Engineer: The target is a type II toxin-antitoxin system RelE/ParE family toxin from Enterobacterales.

Target sequence: MFELLYHPEAAEEVEDLPGALRGKMARLLDQLEQRGNGLRYPLTRPVRDSLFELRASGSDIARTLFVFQKGKRIYILRCFVKKGDKTPPPEIELALKRLEDMTHG

Starting binder sequence: HVGILSQKAVRIIFSAMEKLRRLMRRGELSEEAVSEIAREVIREIARNGLSNEEAERLVRVLRKRVGRLAYGDPFMRKFVRRLRRLLRRFRRRR

Backbone model:
């Protein structure tokens, strides 16, 4: 079992998802807590550097950006909805900034 | 410092918000219903062993979310007031 630790803005973003996507993402976050790096592609995929993406599909795709940390910890950094397959660079930059907030605050 | 939230805290927030939204959609908000949800939040804080600091962050987040959901609603204001009172009593016992 892993410990999920949320940047407070990321927690709000997950809660703000439309109802069906929110439920799907919450379930996937539970699976991520249980399995960590054992949660398989295509539910998780690498994005850039240490950053990974958790994907909840529906009418749109909700994405949660996260990183693995020492001690079976996972930092949850950003959640957004975007069509298209690629994670936009501004989302990556925001997630990395939030990672700094969580590690050097 | 960023106010980091554990998965346990996030689950409590999500559960409370879903129950409050359901009451709103059904027109079933009442003093009794919102008070029960506030008590449930405190019970879950205790059951999950959240620190006083994390419990305070949780309640601040929940207050903010409720304010966005239904600003000015008298039962939602009662929910927040009850929750803060219960948190104060809970913290004193620890």
């Amino acid at each position: 079992m892993f410990e999920l630790l949320y940047h407070p803005e990321a927690a709000e973003e997950v809660e703000d998802l439309p109802g069906a996507l929110r439920g799907k993402m919450a379930r996937l976050l539970d699976q991520l807590e249980q399995r960590g790096n054992g949660l398989r592609y295509p539910l998780t995929r690498p994005v850039r550097d240490s950053l990974f993406e958790l994907r909840a599909s529906g009418s749109d795709i909700a994405r949660t950006l996260f990183v693995f940390q020492k001690g079976k910890r996972i930092y949850i950094l950003r959640c957004f909805v975007k069509k298209g397959d690629k994670t936009p660079p501004p989302e990556i930059e925001l997630a990395l900034k939030r990672l700094e907030d969580m590690t050097h605050g | 410092h960023v106010g980091i939230l554990s998965q346990k805290a996030v689950r409590i927030i999500f559960s409370a918000m879903e129950k409050l939204r359901r009451l709103m959609r059904r027109g079933e908000l009442s003093e009794e219903a919102v008070s029960e949800i506030a008590r449930e939040v405190i019970r879950e804080i205790a059951r999950n062993g959240l620190s006083n600091e994390e419990a305070e962050r949780l309640v601040r987040v929940l207050r903010k979310r409720v304010g966005r959901l239904a600003y000015g609603d008298p039962f939602m204001r009662k929910f927040v007031r009850r929750l803060r009172r219960l948190l104060r009593r809970f913290r004193r016992r620890r």

Analyst: Every structure and binding outcome here is predicted from models of the complex, not measured.

Engineer: Any binding penalty from I4->P in the binder?

Analyst: None; it's a predicted bonus, and this becomes the current lead. In the binder's N-terminal loop, I4 rests against target L5 and M102, while proline keeps only L5. Binder V2 gains a backbone hydrogen bond with target D101, so proline may hold the loop in a helpful shape.

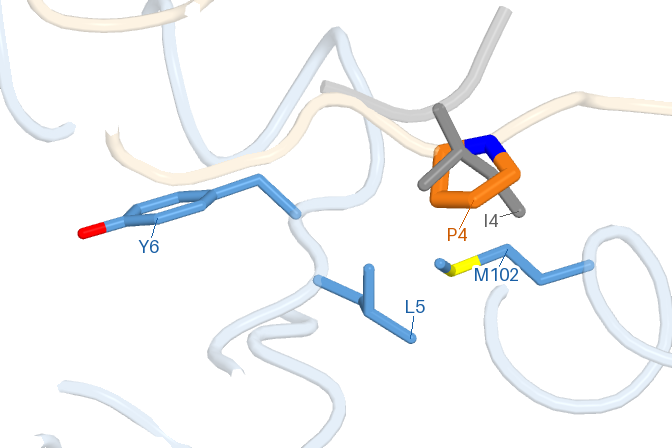
I4->P near target L5, Y6 and M102, with the old side chain gray, the new one orange and target residues blue. In every panel, a dashed line is a polar contact in that particular model; the text follows the consensus of the predictions, so the two can differ.

Engineer: Should Q7->M and R11->H go into the affinity-maturation round?

Analyst: No; they're predicted to undermine binding badly. In the binder's first helix, M7 still touches target L4 and Y6 but loses glutamine's hydrogen bonds to Y6 and D30. H11, shorter and mostly uncharged, loses arginine's salt bridges to target D30 and E33. Either change could be responsible.

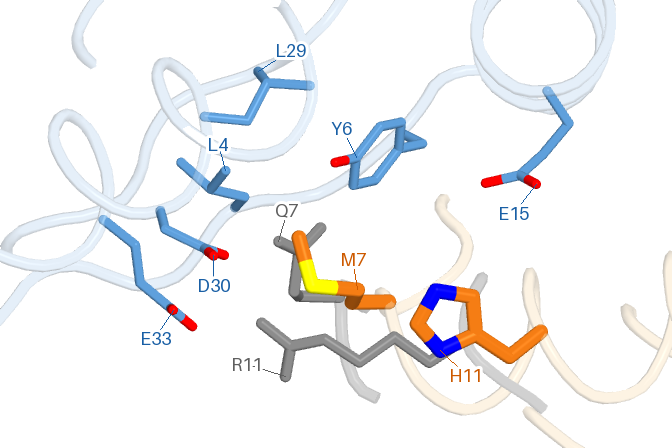
Q7->M and R11->H with target L4, Y6, D30 and E33.

Engineer: Rate P4->K with Y71->G as a modification to the binder.

Analyst: Beneficial, by prediction, and both enter the current lead. Lysine keeps the contact with target L5, reaches Y75 and M102, and hydrogen-bonds to the M102 backbone. Binder loop position 71 has no lasting target contact before or after, but could affect the fold, so the credit can't be assigned.

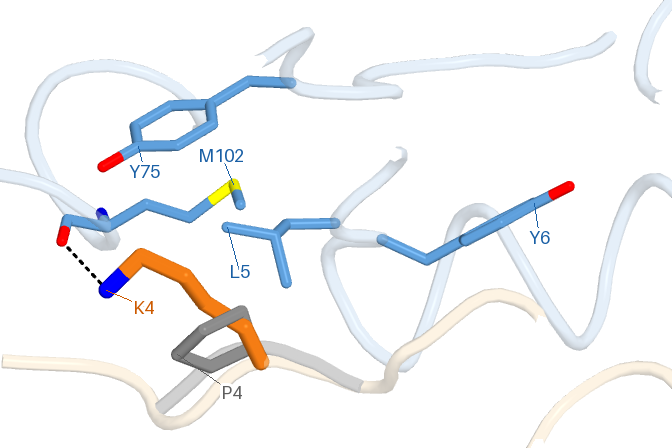
P4->K among target L5, Y75 and M102.

Engineer: Is binding lower or higher after R21->E?

Analyst: Much lower, in the model. R21, in the binder's first helix, forms a salt bridge with target E15, despite lying near the positive target R22. Glutamate puts a negative charge beside E15, probably turning attraction into repulsion.

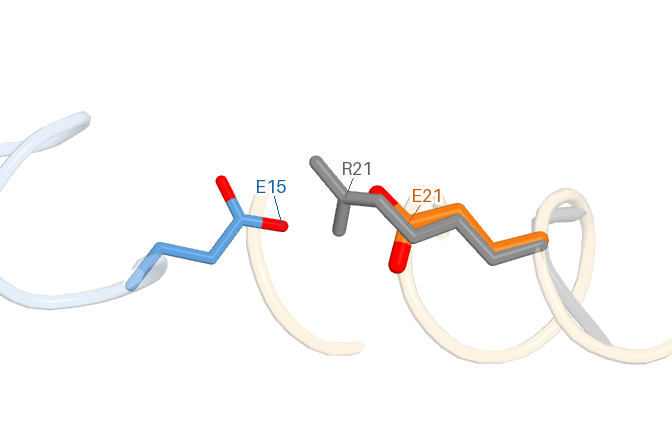
R21->E near target E15, with the old binder laid onto the new pose.

Engineer: Will L5->P let the binder engage the target more strongly?

Analyst: No, far less strongly by prediction, and the variant can't be placed reliably. Binder L5 pairs its loop backbone with that of target Y6. Proline lacks an amide hydrogen and restricts backbone angles, which may prevent that pairing.

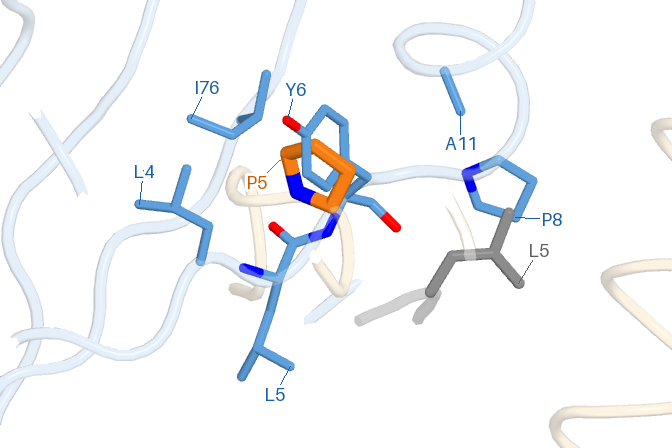
L5->P laid onto the earlier design's pose, near target L5, Y6 and P8.

Engineer: Rank H1->Y with L5->F against the current lead.

Analyst: The lead is predicted to bind far more strongly. Binder H1 brushes the target's C-terminal end, where tyrosine settles against H104. Binder F5 keeps the backbone bond to target Y6 and adds contact with P8, while binder R65 loses its packing against target D16. These shifts don't explain so large a drop.

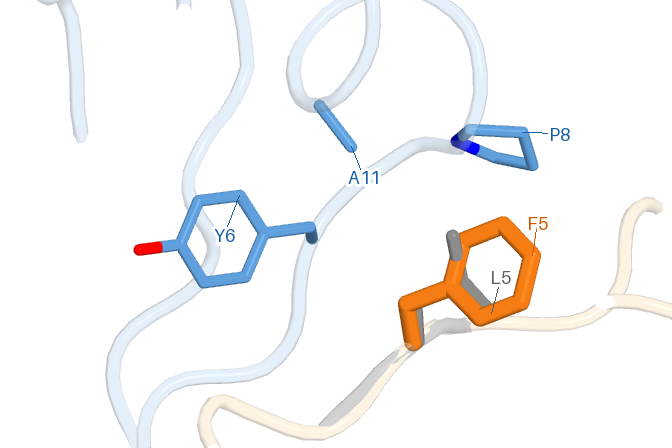
L5->F beside target Y6, P8 and A11.

Engineer: Any penalty from L5->F alone?

Analyst: Yes, a predicted penalty. Phenylalanine again keeps the bond to target Y6 and touches P8, while binder R65 trades packing against target E12 and D16 for a salt bridge to E12. The ring may shift how the binder sits. The milder loss suggests H1->Y adds a cost in the pair.

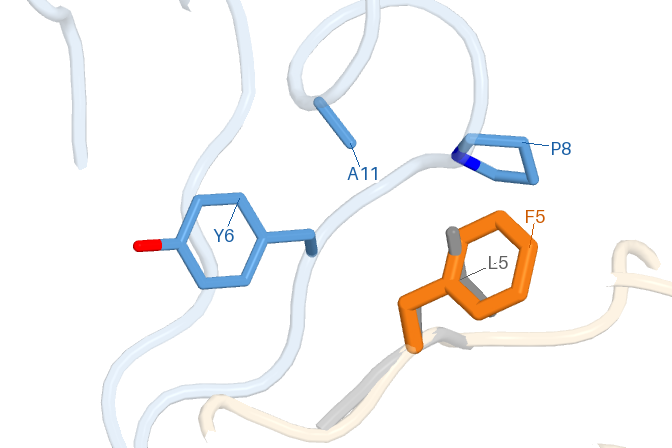
L5->F alone, with target Y6, P8 and A11.

Engineer: Should V2->K and E18->Y go forward for affinity maturation?

Analyst: No; modelled binding falls sharply. Binder V2 nestles against target H7, P8 and D101 and bonds to the D101 backbone, none of which lysine maintains. In the binder's first helix, Y18 only grazes target R22, where glutamate makes a salt bridge. Both losses could matter.

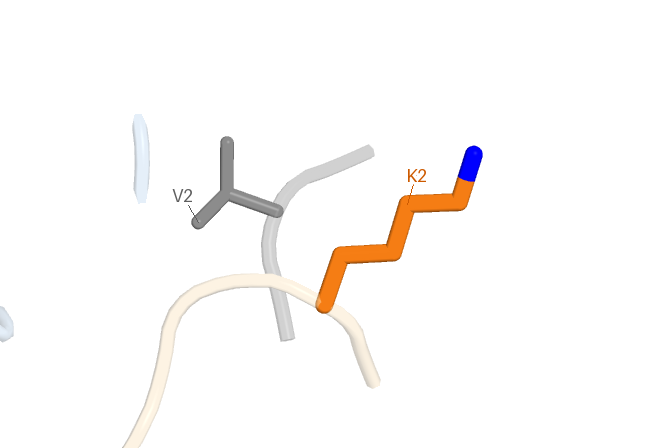
V2->K with the old binder laid onto the new pose and no target residue close enough to draw.

Engineer: How do you rate K4->P together with R65->K?

Analyst: Beneficial, the prediction says, so the current lead now carries P4, K65 and G71. Proline again touches just target L5. In the binder's third helix, K65 keeps arginine's salt bridges to target E15 and D16 and adds a hydrogen bond to the E12 backbone. Binder R68 also gains a bridge to target E12. Lysine may fit this acidic patch better, though its effect isn't isolated.

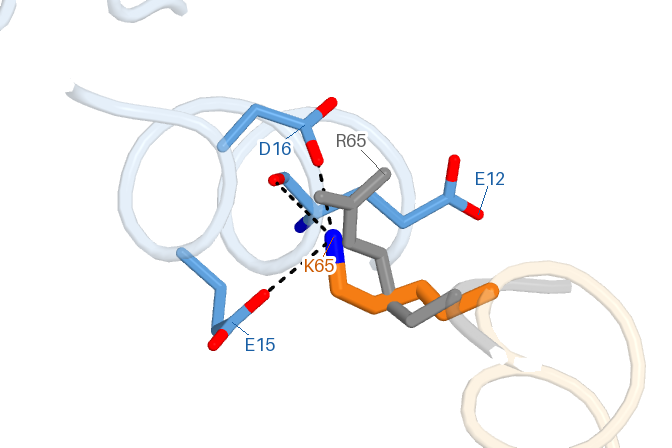
R65->K facing target E12, E15 and D16.

Engineer: Is binding lower or higher after V2->L and F14->L?

Analyst: Lower, as computed. Binder L2 keeps target P8 but loses H7 and D101. In the first helix, binder F14 lies across target V14, E15 and R22, whereas leucine reaches only E15. Both replacements are hydrophobic, so shape probably matters at one site or both.

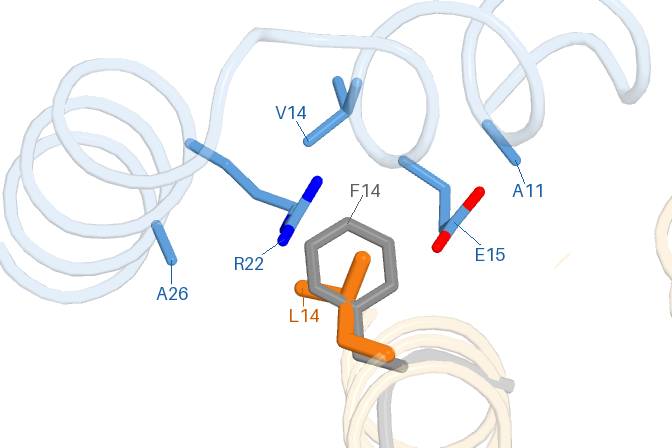
F14->L with target V14, E15 and R22.

Engineer: Will Q7->Y with V61->H strengthen the binder's hold?

Analyst: No, it's expected to be much weaker, and no dependable bound arrangement emerges. Binder Q7 fits against target L4, Y6 and E33, and V61, in the binder's third helix, lightly meets target P8. Either larger ring might crowd the interface, but that is conjecture.

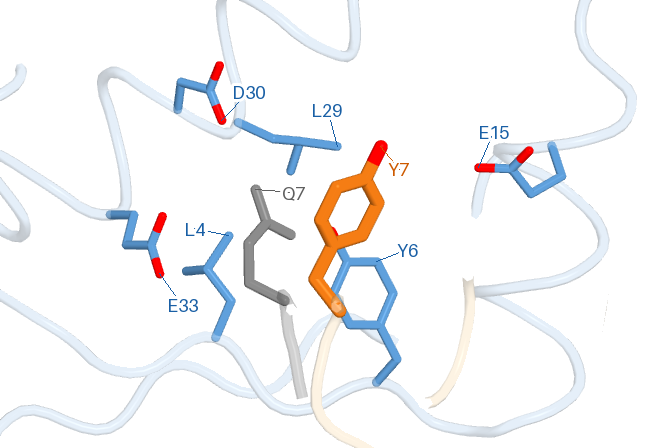
Q7->Y near target L4, Y6, D30 and E33.

Engineer: Which binds more strongly, the Q7->A variant or the current lead?

Analyst: Neither; their predictions look equivalent, and the lead stays. Alanine gives up the hydrogen bonds to target Y6 and D30 and only skims L4, Y6 and E33. Those bonds seem dispensable, which casts suspicion on R11->H in the earlier pair without clearing Q7->M.

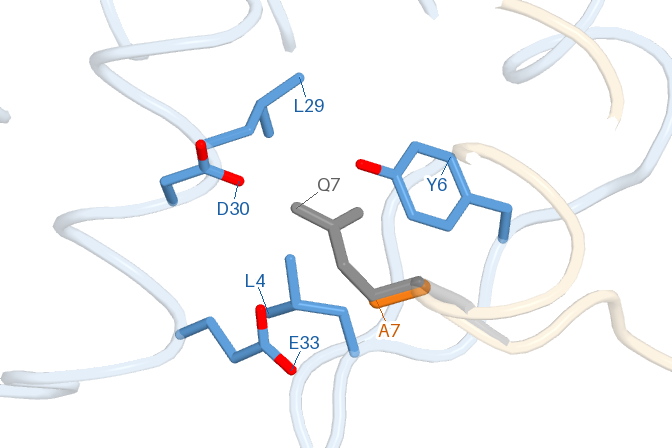
Q7->A beside target L4, Y6, D30 and E33.

Engineer: Does H1->N carry a binding penalty?

Analyst: None is predicted, and no bonus either, so H1 stays. Histidine hydrogen-bonds to the backbone of target M102 and touches G105, while asparagine just brushes D101 and H104. These contacts between chain ends probably contribute little.

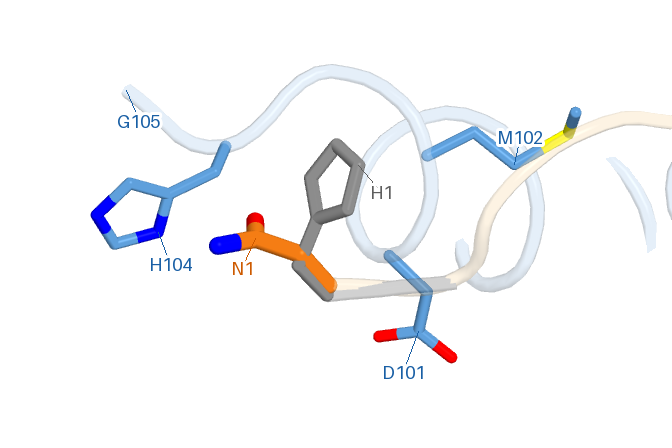
H1->N with target D101, M102, H104 and G105.

Engineer: Do P4->I and K65->S belong in the affinity-maturation round?

Analyst: No; they're predicted to weaken binding. Isoleucine regains target M102, but the short, neutral serine loses the salt bridges to target E15 and D16 and the bond to E12. Binder F14 also slips from target V14 and E15 toward A26. Lost charge is a plausible cause, though the first trial also favors proline over isoleucine.

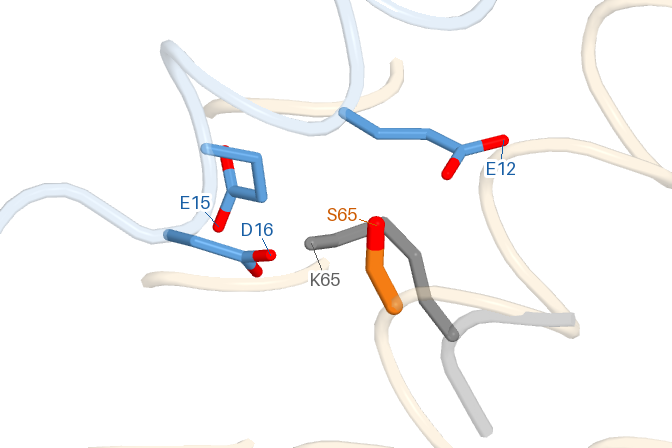
K65->S facing target E12, E15 and D16.

Engineer: Rate Q7->N for its effect on binding.

Analyst: Most likely neutral, going by the model, so the lead keeps Q7. Asparagine preserves the packing against target L4, Y6 and E33 and the hydrogen bonds to Y6 and D30, and adds one to E33. As alanine suggests, hydrogen bonding here seems to buy little.

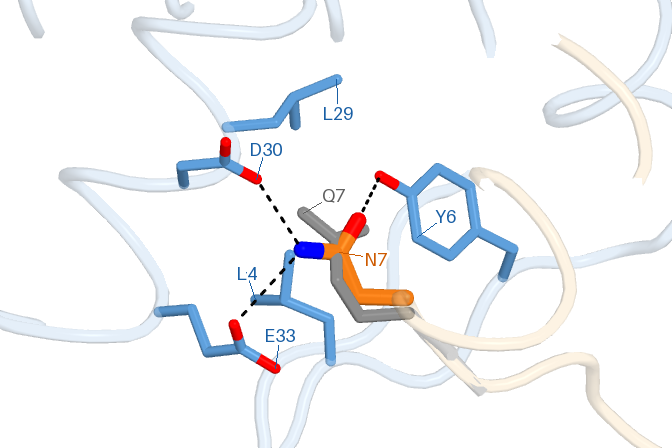
Q7->N among target L4, Y6, D30 and E33.

Engineer: Is binding lower or higher with Q7->T and F14->Y?

Analyst: Far lower, by prediction. Binder T7 makes only glancing contact with target L4, Y6 and E33, and binder Y14 keeps target E15 and R22 but loses V14. Binder R11 also loses its bridge to target E33. Since alanine is tolerated at position 7, lost glutamine contacts seem an insufficient explanation. Threonine's branching in a helix or tyrosine's added hydroxyl could be the cause.

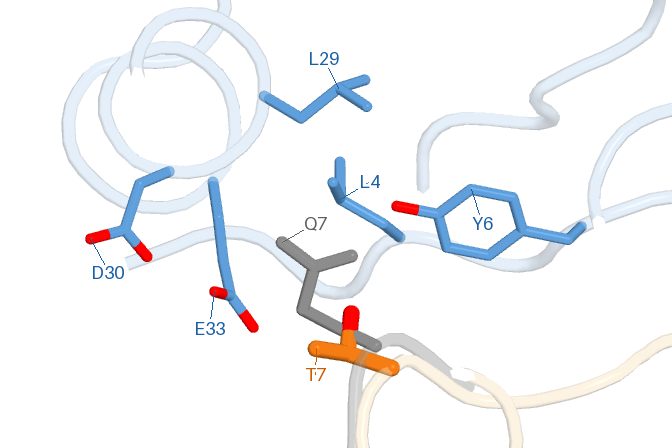
Q7->T near target L4, Y6, D30 and E33.

Engineer: Will S6->M let the binder engage more strongly?

Analyst: No, predicted binding is far weaker, with the binder's placement uncertain. S6, in the loop just before the binder's first helix, makes only faint contact with target L4 and Y6, which doesn't explain the loss. Serine may help start the helix, or methionine may lack room.

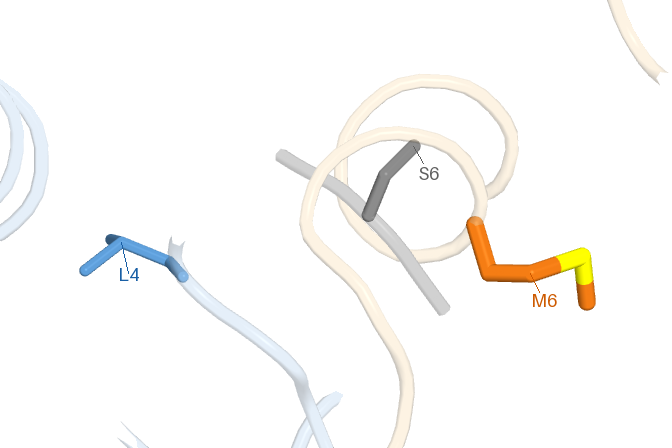
S6->M laid onto the earlier design's pose, beside target L4.

Engineer: Which design comes out best overall?

Analyst: The one carrying I4->P, R65->K and Y71->G. It is predicted to bind far better than the start, and its interface is modelled with confidence.

Final sequence: HVGPLSQKAVRIIFSAMEKLRRLMRRGELSEEAVSEIAREVIREIARNGLSNEEAERLVRVLRKKVGRLAGGDPFMRKFVRRLRRLLRRFRRRR

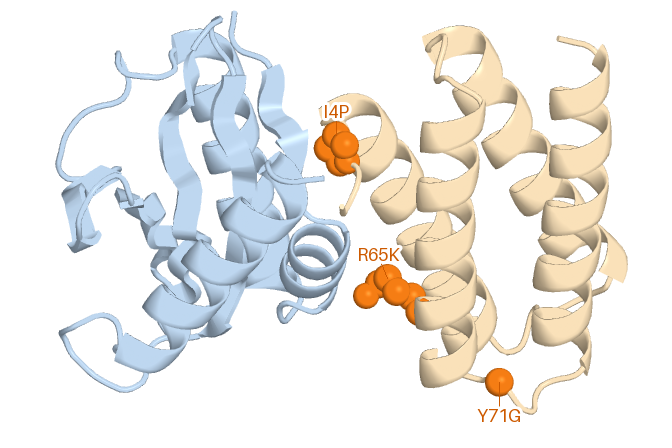
The whole final complex, with the target pale blue, the binder pale orange and side chains that differ from the start as orange spheres.

Engineer: What does this target want from a binder?

Analyst: The predictions favor an N-terminal loop that pairs its backbone with target Y6 and D101, through binder L5 and V2. They prefer proline to isoleucine at binder position 4, leucine to proline or phenylalanine at 5, and serine to methionine at 6. Compact V2 and aromatic F14, which covers target V14, E15 and R22, look worth keeping, though their replacements appear only in paired changes.

They also favor positive side chains facing the target's acidic surface: binder R11 at target D30 and E33, binder R21 at target E15, and binder K64, K65 and R68 around target E12, E15 and D16. The clearest warning is against a negative charge at binder position 21, and variants that remove the charge at 11 or 65 also fare worse. Binder position 1 tolerates asparagine, and position 7 accepts alanine or asparagine, while methionine, tyrosine and threonine at 7 appear only in pairs predicted to bind much more weakly.